User: What is the target, and where does the binder sit on it?

Advisor: It is a phosphopantetheine-binding protein from Actinomycetes, possibly just one domain. The site spans helices and loops, with hydrophobic side chains flanked by charged ones. All structures and binding effects here are inferred by computation, not observed.

User: The target sequence is: MSVEELARLVAGVWAELLGVEVGVDDDFYGLGGHSLIAVRTAARLRAELGLRVPVRVIMENPTPNALAALLADAVASAAR

The starting nanobody, numbered sequentially like the target, is: EVQLVESGGGLVQAGGSLRLSCVASGIRVEDHDFAWYRQPPGNERDWVATIFRRYTFYADSVKGRFTVSRDNAKNTLYLQMNSLEPEDTATYYCWDDIEKIWGQGTLVTVSS

Computed backbone of the complex, before any changes:
Amino acid sequence: MSVEELARLVAGVWAELLGVEVGVDDDFYGLGGHSLIAVRTAARLRAELGLRVPVRVIMENPTPNALAALLADAVASAAR
Amino acid sequence: EVQLVESGGGLVQAGGSLRLSCVASGIRVEDHDFAWYRQPPGNERDWVATIFRRYTFYADSVKGRFTVSRDNAKNTLYLQMNSLEPEDTATYYCWDDIEKIWGQGTLVTVSS
Repeated sequence: MSVEELARLVAGVWAELLGVEVGVDDDFYGLGGHSLIAVRTAARLRAELGLRVPVRVIMENPTPNALAALLADAVASAAR
Repeated sequence: EVQLVESGGGLVQAGGSLRLSCVASGIRVEDHDFAWYRQPPGNERDWVATIFRRYTFYADSVKGRFTVSRDNAKNTLYLQMNSLEPEDTATYYCWDDIEKIWGQGTLVTVSS
């Protein structure tokens, strides 16, 4: 799965959770994101990708593109 | 049974350095994700650092001074703490983010 595909997935998850459209460079906190939304994001990433991502990692990478870059590396490492 | 045991705490003067260890058993540290937290006397636990795969993240208060790492051969997490300040005085805990368990903690006291 490419970084672009993962960024779209993350943006879609945040759009659903926050009730707004989310672009791949939109800031999680500027959209109303907070720790509870990050917890729900972690749960969705586990369900859809099989990845266990710490909530703090989501909070420290607050755009779909930033988080996706990190997730793509994690997915690629698991596949090898 | 998964266990985490911290060590390396002690009394150090401001400006000094310490390296904390967190020895894991029951899991391989290369397969899990970890964080360090600290609890100042009379306060709640505060996030310090996270290691996720090859990535590390730090609280603003410790950036540039603290470094988290793994030693897979020794099944150990490290927290290297440099340029210590009295405000760093706390009990330091490691946390396994997959197993959701804490170590018992190691006390760091930084004197002025």

Each round modifies the best design so far and is compared with it. Could R54S with I98P boost binding?

Advisor: No, predicted binding falls sharply, and no reliable complex emerges. The binder's Arg54, in CDR2, forms a salt bridge with target Asp73, while Ile98, in CDR3, rests against target Arg52. Serine cannot supply that charge and proline constrains the backbone, so either could be responsible.

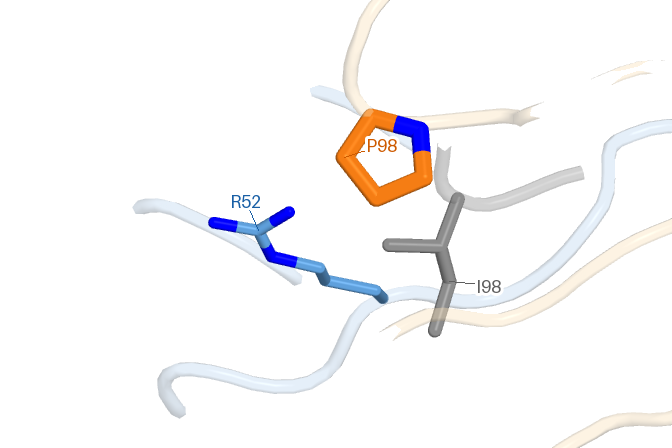
I98P beside target Arg52, with the old side chain gray, the new one orange and target residues blue. These views use one predicted model apiece and draw its polar contacts as dashes; only those that persist from model to model count as bonds in the text.

User: Evaluate the effect of R53S and Y55F on affinity.

Advisor: Predicted affinity drops steeply, leaving no trustworthy pose. In CDR2, Arg53 touches target Ala74 and hydrogen-bonds to its backbone, while Tyr55 lies against target Leu70 and Asp73, hydrogen-bonding to the latter. Both bonds are at risk, and their effects cannot be separated here.

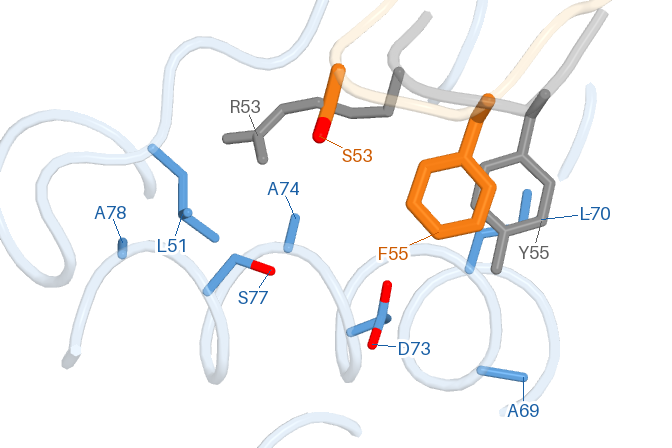
R53S and Y55F near target Leu70, Asp73 and Ala74.

User: Suppose F52Y and I98E were present. Would this be a poorer binder?

Advisor: Yes, a much poorer one is predicted, with no dependable placement. CDR2's Phe52 covers target Pro54, Val57 and Leu70, a hydrophobic patch where an added hydroxyl may be costly to bury. Glutamate also replaces the isoleucine beside target Arg52.

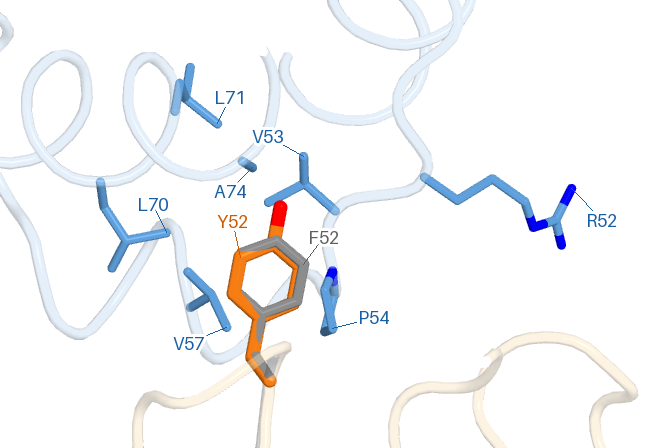
F52Y overlaid on the earlier pose, among target Pro54, Val57 and Leu70.

User: How would binding shift with F52Q and D97M?

Advisor: It would likely weaken greatly, and the docking becomes uncertain. Glutamine puts a polar amide where the binder's ring meets that hydrophobic patch, a plausible mismatch. But methionine also replaces CDR3's Asp97, which touches target Pro54.

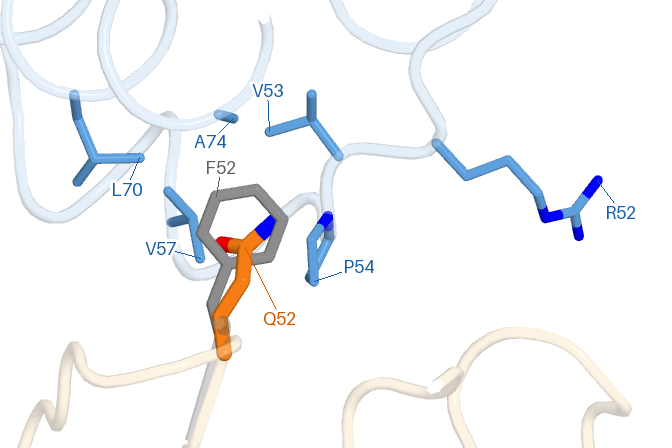
F52Q overlaid on the earlier pose, facing target Pro54, Val57 and Leu70.

User: Can you tell me whether R53M with I98E damages the interface?

Advisor: No, binding likely holds about level. The binder's Met53 gives up the hydrogen bond to target Ala74 but touches that residue and Asp73, while Glu98 adds a salt bridge to target Arg52. Glutamate's acceptability here casts suspicion on F52Y in round three. The starting design remains the best so far.

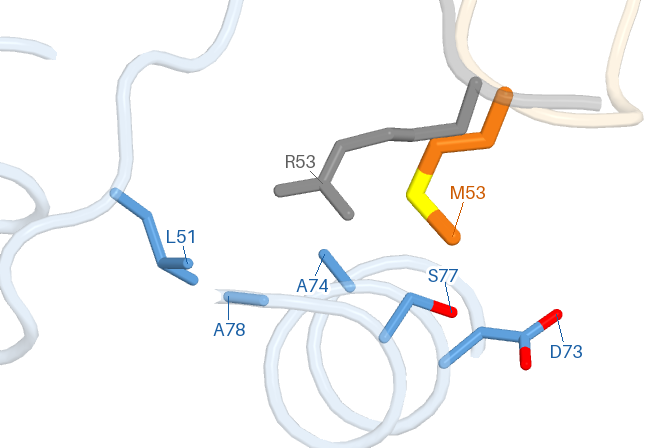
R53M beside target Asp73 and Ala74.

User: Could T50I and F57L strengthen binding?

Advisor: No, they likely reduce it severely, yielding no credible complex. In CDR2, Thr50 only grazes target Arg56 and Val57, whereas Phe57 leans on target Val57, Glu60 and Leu70. Isoleucine may crowd the interface, or branched leucine may fit poorly in the ring's place.

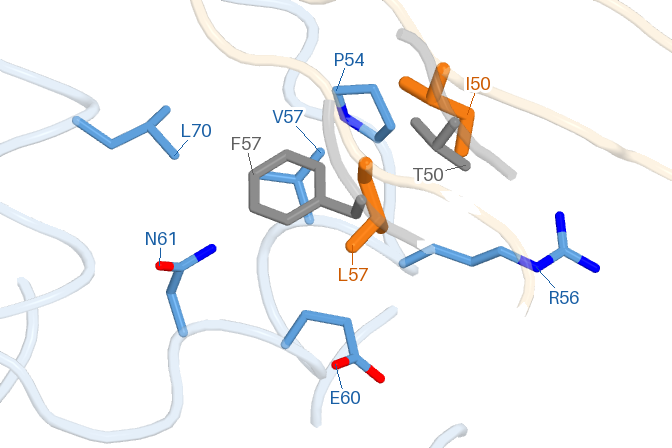
T50I and F57L near target Arg56, Val57, Glu60 and Leu70.

User: What do Y55F and I98M do to affinity?

Advisor: Predicted affinity increases, and both changes carry forward. The binder's Phe55 keeps the ring against target Leu70 and Asp73 without the hydrogen bond, while Met98 only brushes target Arg52. These contacts don't explain the gain, but the hydroxyl appears dispensable, making R53S the likelier problem in round two.

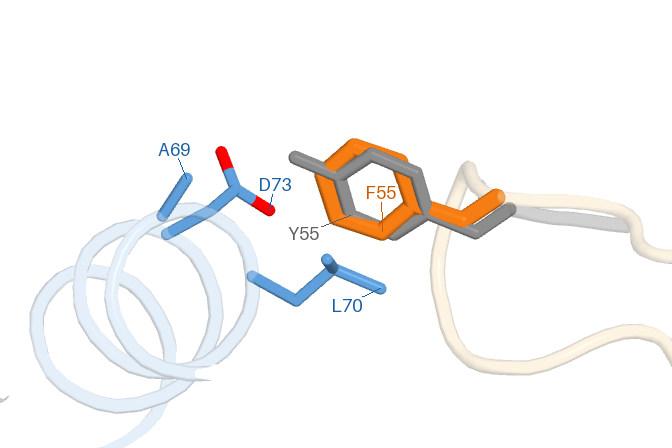
Y55F beside target Ala69, Leu70 and Asp73.

User: Suppose D97F and M98W were added. Would binding be poorer?

Advisor: Yes, far poorer in the prediction, which finds no convincing pose. The binder's Asp97 touches target Pro54, and Met98 skims target Arg52. Two adjacent aromatic rings may be too bulky there, or may reshape CDR3.

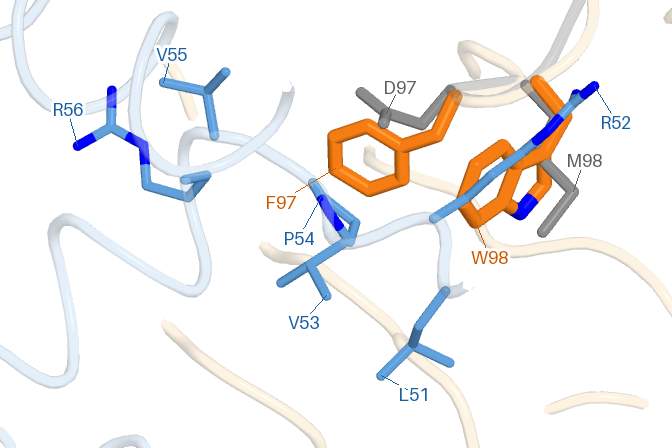
D97F and M98W overlaid on the earlier pose, near target Arg52 and Pro54.

User: How would binding shift if the binder took on T50D and F55T?

Advisor: It would probably weaken drastically, with no reliable arrangement left. Aspartate introduces a charge where the binder's Thr50 lightly meets target Arg56 and hydrophobic Val57. Threonine removes the ring covering target Leu70 and Asp73. Neither change is isolated.

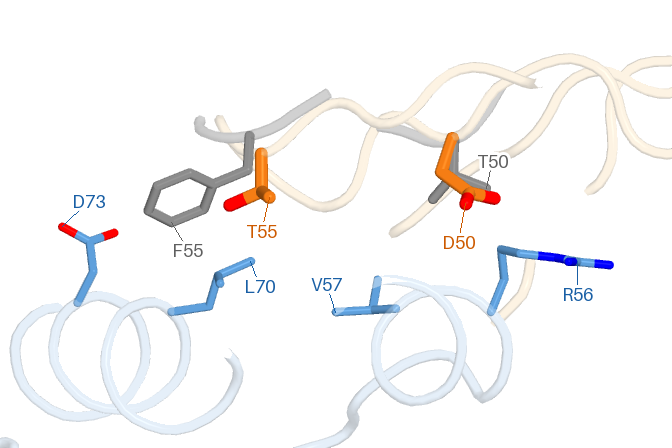
T50D and F55T overlaid on the earlier pose, near target Arg56, Val57, Leu70 and Asp73.

User: Do F57W and M98Q harm the interface?

Advisor: Yes, binding likely suffers badly, and the pose is unresolved. Tryptophan may overfill the space the binder's Phe57 occupies against target Val57, Glu60 and Leu70. Glutamine replaces only a faint contact with target Arg52, so it seems the lesser suspect.

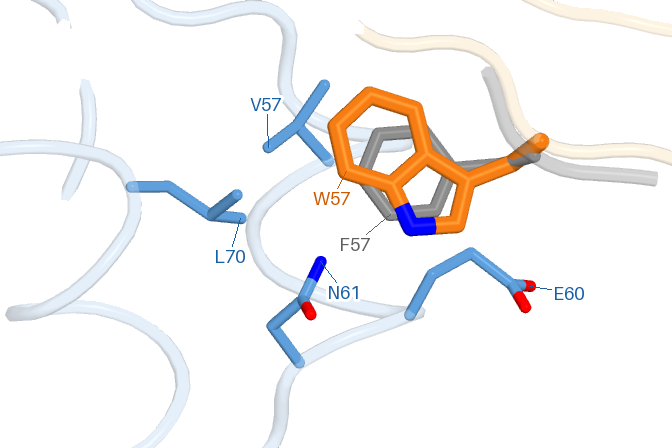
F57W facing target Val57, Glu60 and Leu70.

User: Could R53H with M98N boost binding?

Advisor: Yes, they likely do, and both are kept. The binder's Arg53, by now only grazing target Leu51 and Ala74, gives way to a histidine that settles against Ala74. Asn98 makes fuller contact with target Arg52 than methionine does, including a hydrogen bond. The binder's Phe52 also reaches target Leu71 and Ala74, suggesting a snugger fit overall.

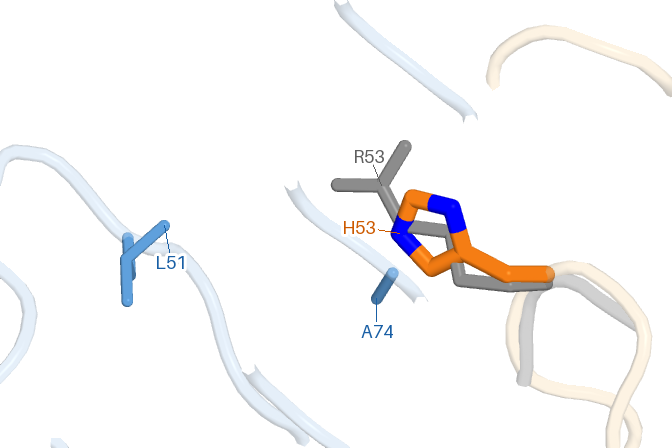
R53H beside target Leu51 and Ala74.

User: Evaluate the effect of H32E and F57M on affinity.

Advisor: Computed affinity rises, making this the best design so far. CDR1's His32 has no lasting target contact, but Glu32 forms a salt bridge with target Arg52. The binder's Met57 retains target Val57 and Glu60 while releasing Leu70. Elsewhere, its Arg54 gains packing against target Asp73, and its Phe52 loses target Leu71. The new charge pair is a plausible source of the gain, though flexible methionine may contribute.

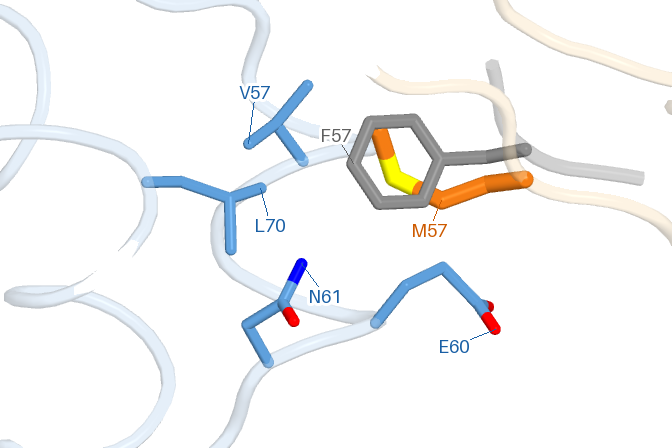
F57M near target Val57, Glu60 and Leu70.

User: With E32Y and N98Y, would it become a poorer binder?

Advisor: Yes, a far poorer one is expected. The binder's Tyr32 loses the salt bridge to target Arg52 and finds no stable replacement. Tyr98 touches that arginine, as asparagine does, but the binder's Asp33 slips off target Pro54. This fits a role for the acid, although the added bulk could also matter.

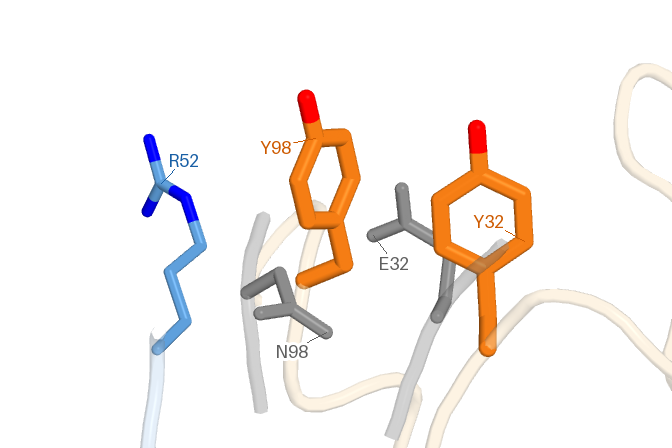
E32Y and N98Y around target Arg52.

User: How would binding shift with F55S and K100D?

Advisor: It would probably stay about level, so neither is adopted. The binder's Ser55 keeps target Leu70 but loses Asp73, and CDR3 position 100 has no consistent contact either way. Meanwhile, binder Asp33 gains a salt bridge and Asp97 a backbone hydrogen bond, both with target Arg52, and His53 hydrogen-bonds to target Ser77. These may offset the missing ring.

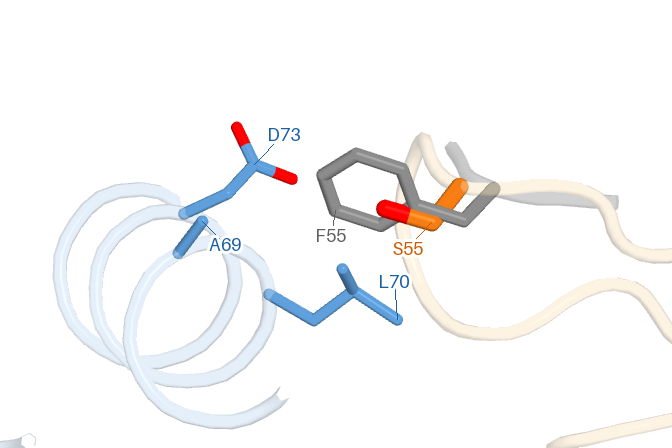
F55S beside target Ala69, Leu70 and Asp73.

User: Would D31F with F55Y damage the interface?

Advisor: Yes, binding likely suffers. CDR1's Asp31 brushes target Arg52, whereas phenylalanine makes no sustained contact. The binder's Tyr55 meets target Leu70 and Asp73 just as Phe55 does, without regaining its hydrogen bond. Losing negative charge near the arginine may be the cost, or the hydroxyl may be unhelpful.

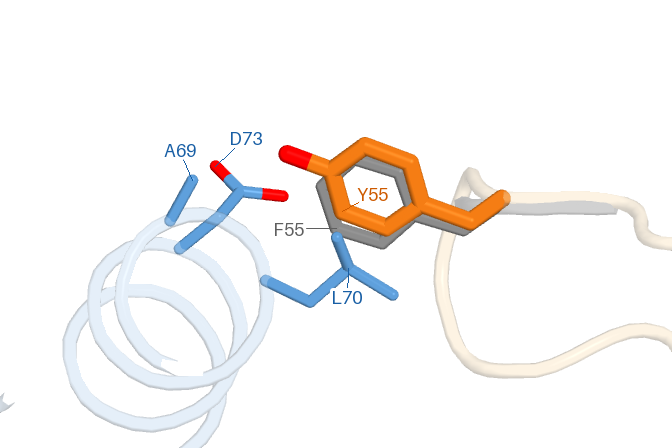
F55Y beside target Ala69, Leu70 and Asp73.

User: Could D31P and F55R improve binding?

Advisor: No, they likely reduce it. The binder's Pro31 loses the light touch on target Arg52. Arg55 keeps target Leu70 and forms a salt bridge with Asp73, but the binder's Arg54 loses its packing there, and its Met57 trades target Glu60 for Leu70. Neighbouring arginines may compete for one acid, though this round also removes the binder's Asp31, like the previous one.

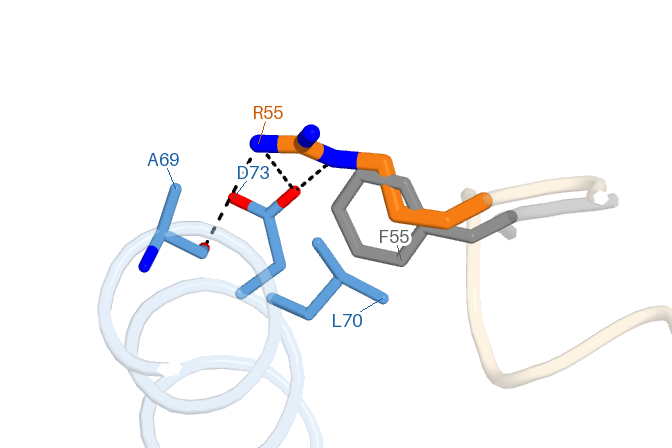
F55R beside target Ala69, Leu70 and Asp73.

User: What is the effect of D33S and D97Y on affinity?

Advisor: Predicted affinity decreases sharply, with no believable complex. The binder's Asp33, in CDR1, and Asp97 both rest against target Pro54. Replacing them alters that fit and removes two negative charges from a positively charged neighbourhood, either of which could matter.

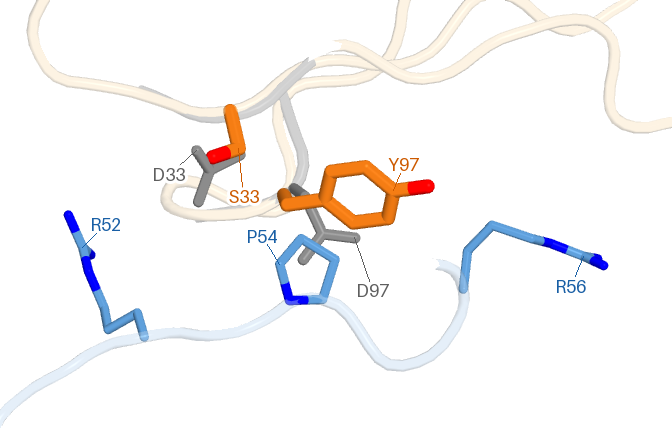
D33S and D97Y overlaid on the earlier pose, near target Arg52, Pro54 and Arg56.

User: Which design comes out best overall?

Advisor: The one from round twelve, carrying H32E, R53H, Y55F, F57M and I98N. It has a confidently modelled interface and is predicted to bind far better than the start.

Its sequence is: EVQLVESGGGLVQAGGSLRLSCVASGIRVEDEDFAWYRQPPGNERDWVATIFHRFTMYADSVKGRFTVSRDNAKNTLYLQMNSLEPEDTATYYCWDDNEKIWGQGTLVTVSS

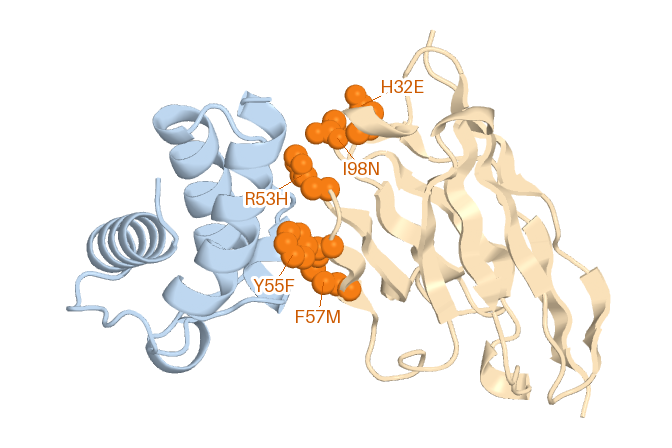
The final complex, target pale blue and binder pale orange, with side chains that differ from the start as orange spheres.

User: What does this target want from a binder?

Advisor: The predictions favor a hydrophobic centre with matching charges around it. The binder's Phe52 covers target Val53, Pro54, Val57, Leu70 and Ala74. Beside it, Phe55 meets target Leu70 and Asp73, though serine can be tolerated there. The binder's Met57 lies against target Val57 and Glu60, framework Trp47 against target Arg56 and Glu60, and His53 against target Ala74.

At the edges, they favor binder Arg54 paired with target Asp73, and an acid at binder position 32 paired with target Arg52. Binder Asn98 also rests on that arginine, although its hydrogen bond does not persist. The binder's Asp33 and Asp97, against target Pro54, and nearby Asp31 look worth keeping.

They disfavor polar replacements for the binder's Phe52, aromatics at its positions 97 and 98, leucine or tryptophan at 57, and isoleucine or aspartate at 50. Because every change comes paired with another, these preferences remain inferences.